How does a small helical protein hold on to a surface that is partly greasy and partly charged? This site on a Helicobacter alpha-1,2-fucosyltransferase presents hydrophobic helix faces bordered by polar loops. A binder must cover the former without leaving charges or hydrogen-bonding groups stranded.

Target sequence: MAFKVVQICGGLGNQMFQYAFAKSLQKHSNTPVLLDITSFDWSNRKMQLELFPIDLPYASEKEIAIAKMQHLPKLVREALKCMGFDRVSKEIVFEYEPKLLKPSRLTYFFGYFQDPRYFDAISPLIKQTFTLPPPPENGNNKKKRKNISASLL

Starting binder: MTPFEGFLYFFPFFREQDIEELKLIISYFDKGTKEAKDSSDLPKGMTYEEYVKFNDKVKEELNKIIEEKK

Structure prediction before any mutation:
Amino acid sequence: MAFKVVQICGGLGNQMFQYAFAKSLQKHSNTPVLLDITSFDWSNRKMQLELFPIDLPYASEKEIAIAKMQHLPKLVREALKCMGFDRVSKEIVFEYEPKLLKPSRLTYFFGYFQDPRYFDAISPLIKQTFTLPPPPENGNNKKKRKNISASLL
Amino acid sequence: MTPFEGFLYFFPFFREQDIEELKLIISYFDKGTKEAKDSSDLPKGMTYEEYVKFNDKVKEELNKIIEEKK
């Protein structure tokens, strides 16, 4: 069973790029994609994407560990990496790497993905996410502005 | 492509926001500049000064949108 995890980190601008990449990855790979928001546990940054009606779930600690191959003993993990079976992507900063959207063994993605070519093909979905007010609020879309204030407390 | 040039992709979406939402977004970019001062979570190869310039350009453009809506 394949699922993929994308790290969310940094300020709101970084988070928007990372989410848009994650959504594009989901659509191109037809694979569940989860967000790793644990960086905000150890930095002075805050998860701010909930201002918008995002619809990707957050990864559990177990799911993050699996995606990073950290459920394996260290020696096994390092041997697999040396043999070319690493499941963790290169850190993507400024470059455009279209191969990341293609089927692969990669399961953990981190970087900044600061290029709209990653997600331009799904622009209507991205627009829907980043345009307020949110979609109709019944069921799974009941996010409201109050969560921004609560997350800062 | 610079990070700001890539981020311009989102501005058509921001033009559909009301003034209060735009002010809220601006406040997050202000906060981000302050948070990054003592942080190591900047993109590899981006200096603090480049990050500040990115945030300032975003805020400047959002303020222009606010003025157009008044």

All structures and binding effects here come from computation, and none has been measured. Each mutant is compared with the parent, the best binder so far.

## Mutant 1

The binder's first helix rests Phe13 against target Ile126 and Lys127. What does the larger ring of F13W do?

Result: Predicted affinity falls sharply, and no reliable binding pose emerges. The indole may be too bulky for this spot.

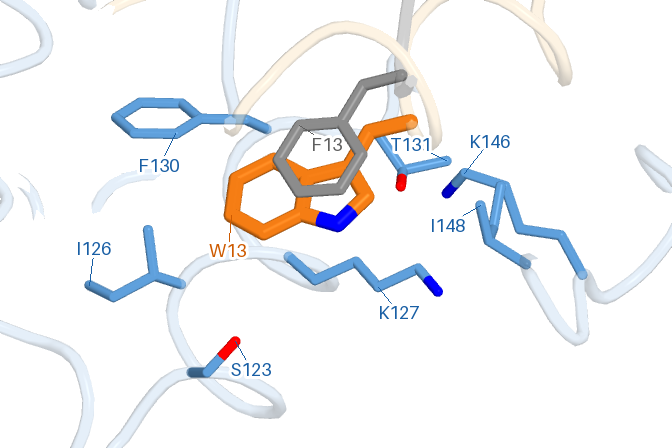
F13W near target Ile126, Lys127 and Phe130, with the old side chain gray, the new one orange and target residues blue. Each close-up shows one of several predicted models, with close polar atoms joined by dashes; some don't hold up in repeat predictions, and the text doesn't count them.

## Mutant 2

Besides Phe13, consider two residues in the binder's second helix: Lys31 has no steady partner, while Glu35 contacts target Asn44 and forms a salt bridge with Arg45. How does F13L+K31E+E35D fare?

Result: The modelled interaction gets weaker. Leu13 keeps target Lys127 but loses Ile126, Glu31 hydrogen-bonds to Gln48, and Asp35 switches its salt bridge to Lys46. Reduced packing is a plausible cause, though no mutation is isolated.

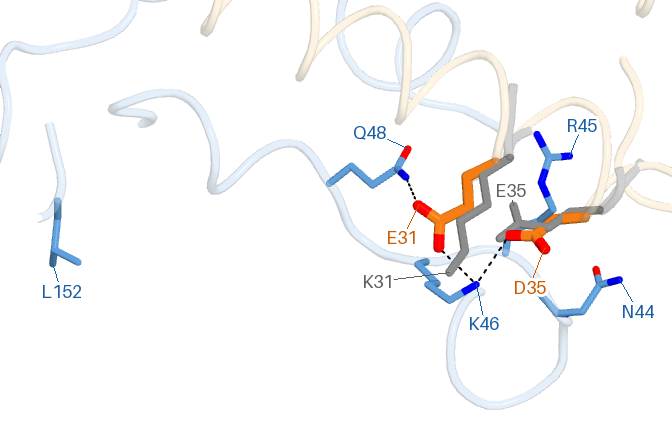
E35D and K31E beside target Asn44, Arg45, Lys46 and Gln48.

## Mutant 3

Binder Gly32 makes a backbone hydrogen bond to target Arg45. What happens when G32Q adds a side chain?

Result: The mutant ranks far worse and has no dependable pose. Glycine probably allows a close approach that glutamine obstructs.

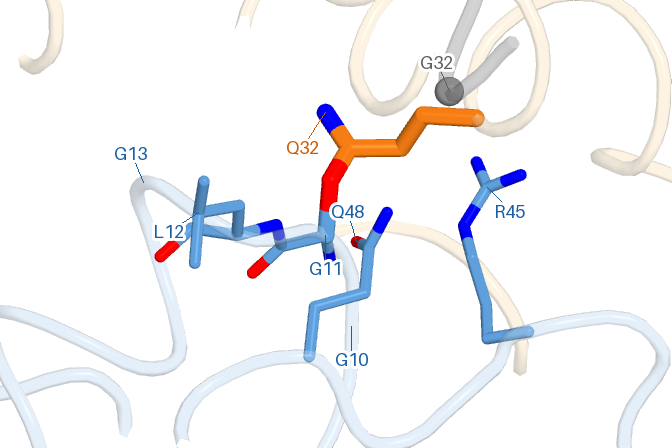
G32Q among target Gly10, Gly11, Leu12, Gly13 and Arg45.

## Mutant 4

Binder Phe10 touches target Met16, Phe17, Phe119 and Phe130. Binder Pro43 lies against target Tyr112, and Tyr51 hydrogen-bonds to Arg45. What follows from F10I+P43S+Y51E?

Result: The combination is predicted to impair binding severely. Ser43 gains a hydrogen bond to target Tyr112 and Glu51 a salt bridge to Arg45, but Ile10 retains only Phe119. The new polar contacts may not repay an underfilled hydrophobic pocket.

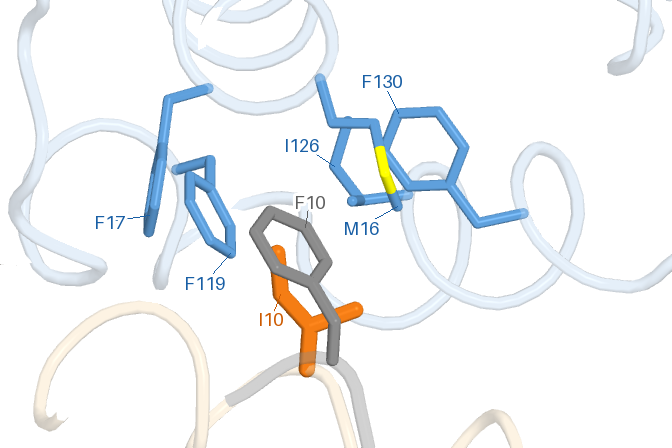
F10I with target Met16, Phe17, Phe119 and Phe130.

## Mutant 5

Binder Ala36 only grazes target Arg45. How does A36E, an acid near that positive charge, perform?

Result: It is expected to hurt badly, and the model cannot place the binder with confidence. Binder Glu35 and Asp41 already pair with this arginine, so another negative charge may be unwelcome.

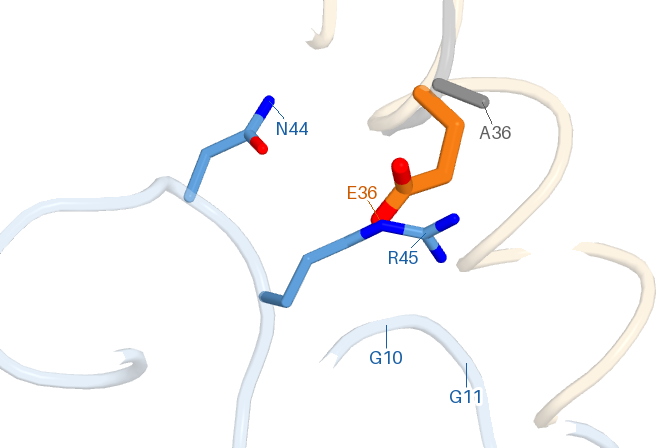
A36E, overlaid on the parent's pose, near target Asn44 and Arg45.

## Mutant 6

Early in the first helix, binder Pro3 contacts target Phe94 and Gln114. What is the effect of P3M?

Result: Predicted affinity rises, and this mutant becomes the parent. Met3 gives up target Phe94, keeps Gln114 and reaches Asn14 and Phe17. Its long, flexible side chain likely covers hydrophobic surface that proline cannot reach.

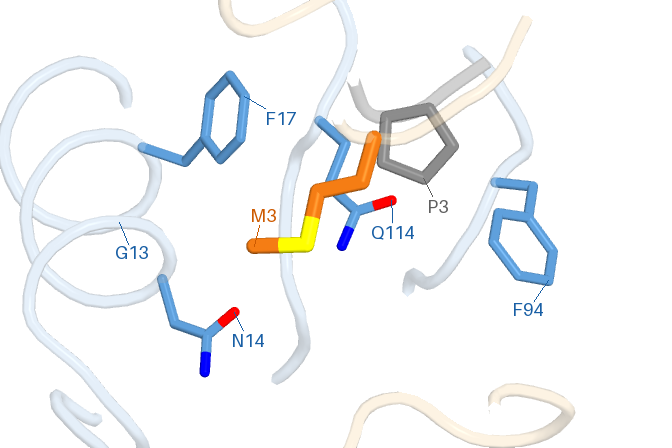
P3M with target Asn14, Phe17, Phe94 and Gln114.

## Mutant 7

Binder Phe14 sits against target Met16, Glu21 against Leu132, and Lys31 just brushes Gln48. Where does F14L+E21D+K31Q rank?

Result: It ranks better, so all three mutations pass into the new parent. Leu14 touches target Phe52 as well as Met16, Gln31 hydrogen-bonds to Gln48, and Asp21 only skims Pro133 and Pro134. Binder Phe10 and Phe13 also extend their packing, while Glu16 loses its salt bridge to target Lys127. A snugger hydrophobic fit could explain the gain, but credit cannot be divided.

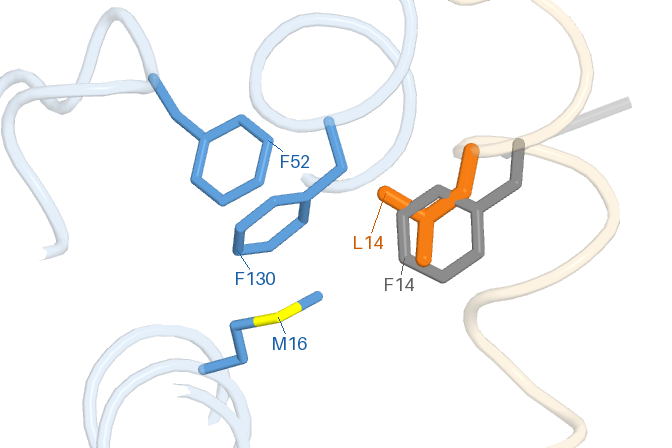
F14L beside target Met16, Phe52 and Phe130.

## Mutant 8

Binder Phe10 now contacts target Ala20 along with Met16, Phe17, Phe119 and Phe130. What does the hydroxyl of F10Y do here?

Result: The modelled interaction gets much weaker, with no trustworthy pose. The hydroxyl probably finds neither room nor a partner in this greasy pocket.

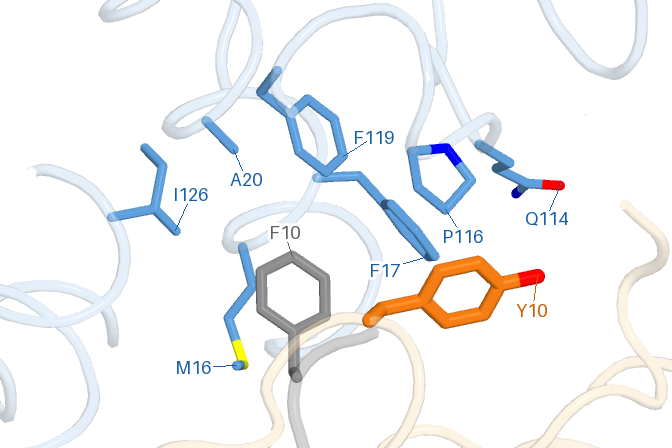
F10Y, overlaid on the parent's pose, among target Met16, Phe17, Ala20 and Phe119.

## Mutant 9

Binder Tyr9 packs against target Pro116, Phe119 and Ile126 and hydrogen-bonds to Ser123. What happens when Y9F removes its hydroxyl?

Result: Predicted affinity is essentially unchanged, and the parent stays. Phe9 loses the hydrogen bond but keeps the packing and adds contact with target Asp120 and Ser123. The ring seems to matter more than the hydroxyl.

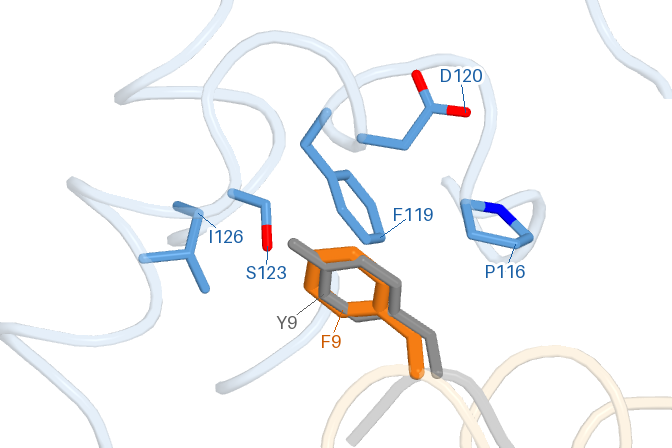
Y9F with target Pro116, Phe119, Asp120, Ser123 and Ile126.

## Mutant 10

Binder Lys23 has no lasting target contact, and Ala36 still grazes target Arg45. Combined with the same change at Tyr9, how does Y9F+K23E+A36I fare?

Result: This set is expected to hurt. Phe9 packs as in the previous mutant, Glu23 finds no partner, and Ile36 hardly touches target Arg45. Binder Asp41 trades its salt bridge with that arginine for a backbone hydrogen bond. Y9F alone is neutral, which points to the other mutations or the combination, but the contacts do not settle the cause.

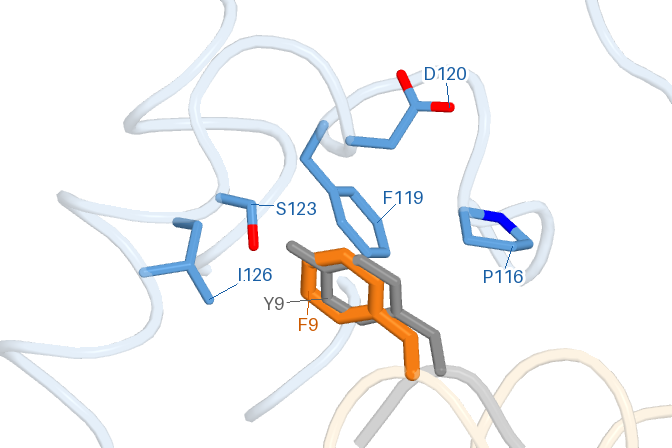
Y9F in the triple mutant, near target Pro116, Phe119, Ser123 and Ile126.

## Mutant 11

Binder Gly6 lightly brushes target Phe17, Gln114 and Pro116. What does a methyl group, G6A, change?

Result: The mutant ranks about level and is not kept. Ala6 packs against target Phe17, while binder Met1 loses Asp115. There is apparently room for a methyl but little to gain.

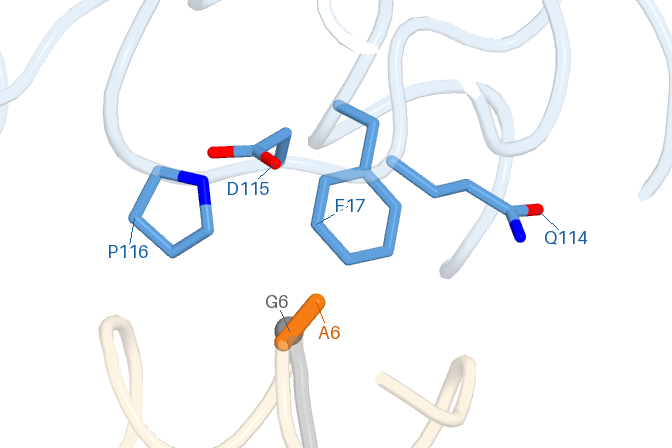
G6A near target Phe17, Gln114, Asp115 and Pro116.

## Mutant 12

Binder Asp21 skims target Pro133 and Pro134, Tyr28 covers Leu12, Gln48 and Leu51, and Phe29 covers Leu12 and Gly13. How does D21Y+Y28L+F29Y perform?

Result: Predicted affinity drops steeply, and no convincing pose is found. Losing the ring at 28 or burying a hydroxyl at 29 could spoil the packing, though the bulk added at 21 may also contribute.

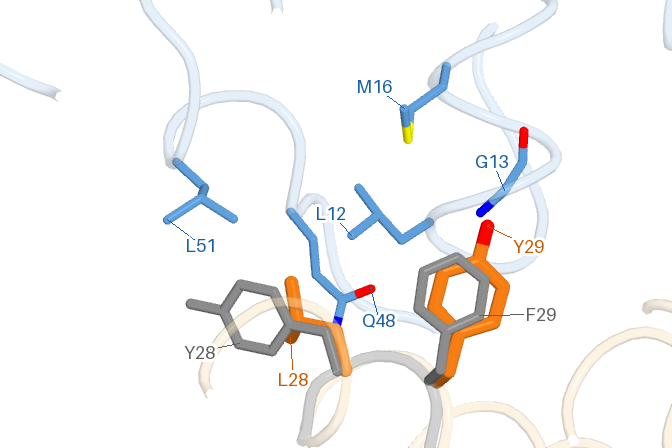
Y28L and F29Y, overlaid on the parent's pose, with target Leu12, Gly13, Gln48 and Leu51.

## Mutant 13

Asp56, in the binder's third helix, has no steady target partner. What does neutralizing it with D56N do?

Result: The modelled interaction holds steady, and the parent is retained. Asn56 also stays clear of the target, so this charge seems unimportant to the interface.

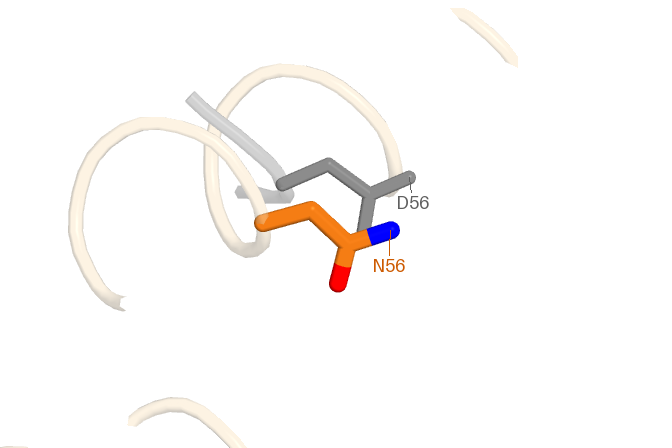
D56N, with no target residue close enough to draw.

## Mutant 14

Binder Tyr9 lies across target Pro116, Phe119, Ser123 and Ile126, and Phe13 across Ile126, Lys127 and Phe130. Binder Gln17 hydrogen-bonds to the backbone of target Phe130 and Leu132. What comes of Y9I+F13Y+Q17N?

Result: These mutations are predicted to impair binding. Ile9 loses target Ser123 and Ile126, and Tyr13 loses Phe130 but gains a backbone hydrogen bond with Thr131. Asn17 preserves the hydrogen bonds of Gln17. Thinner hydrophobic packing is the likely cost, with no single mutation proven responsible.

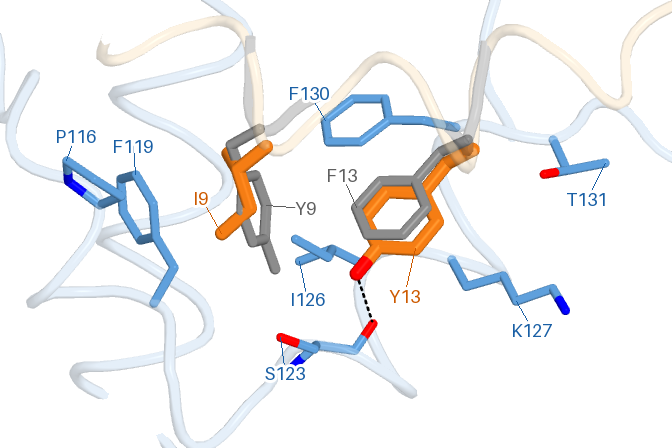
F13Y and Y9I along target Pro116, Phe119, Ile126, Phe130 and Thr131.

## Mutant 15

Ile65, late in the binder's third helix, makes no regular contact with the target. What is the effect of I65M?

Result: Predicted affinity barely moves, so the parent stands. Met65 is likewise away from the interface, which probably explains the indifference.

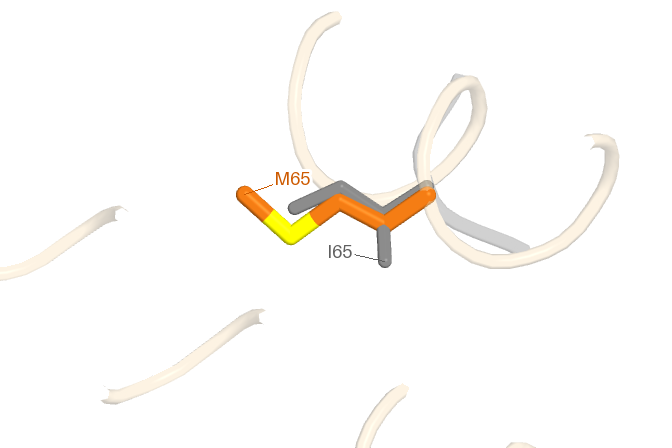
I65M, with no target residue near enough to show.

## Mutant 16

Binder Ala36 sits at the fringe of target Arg45. How does A36I behave alone?

Result: It ranks about the same and is not adopted. Ile36 scarcely touches the arginine, and binder Asp41 again loses its salt bridge. That loss therefore seems insufficient to explain mutant 10, leaving K23E or the combination under suspicion. Tolerance of isoleucine also suggests that A36E suffers from charge more than size.

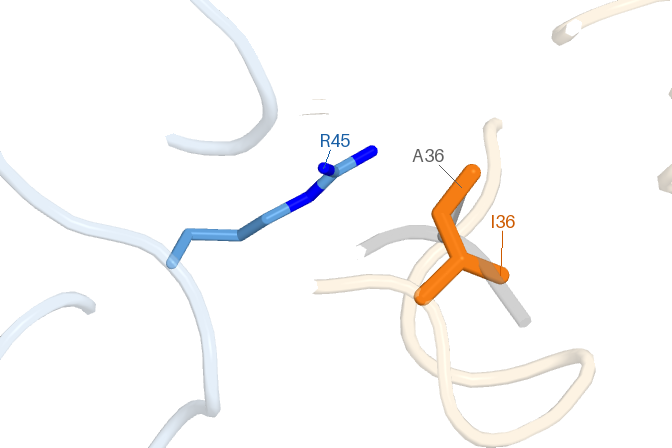
A36I beside target Arg45.

## What this target wants

The best design is mutant 7, carrying P3M+F14L+E21D+K31Q. It ranks far better than the start and has a confidently predicted interface.

Final binder: MTMFEGFLYFFPFLREQDIEDLKLIISYFDQGTKEAKDSSDLPKGMTYEEYVKFNDKVKEELNKIIEEKK

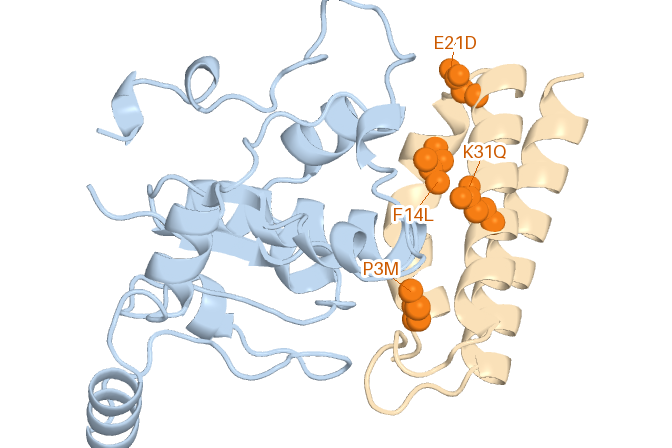
The whole final complex, with the target pale blue, the binder pale orange and side chains that differ from the start as orange spheres.

The predictions favor closely fitted hydrophobic side chains along the binder's first helix. These are methionine at 3 reaching target Phe17, tyrosine or phenylalanine at 9 over Pro116 and Phe119, phenylalanine at 10 between Met16, Phe17, Phe119 and Phe130, and phenylalanine at 13 against Ile126. Leucine at 14 suits target Met16 and Phe52, though it is tested only alongside other mutations.

In the second helix, the favored design keeps Tyr28 and Phe29 over target Leu12, with glycine at 32. Polar contacts line the edges: binder Gln17 meets the target backbone, Gln31 meets target Gln48, and binder Glu35, Asp41 and Tyr51 gather around target Arg45.

The predictions argue against a hydroxyl at binder position 10, tryptophan at 13, glutamine at 32 and glutamate at 36. More tentatively, they disfavor replacing the rings at 9, 10, 13 or 28 with aliphatic side chains, even when new polar contacts appear elsewhere.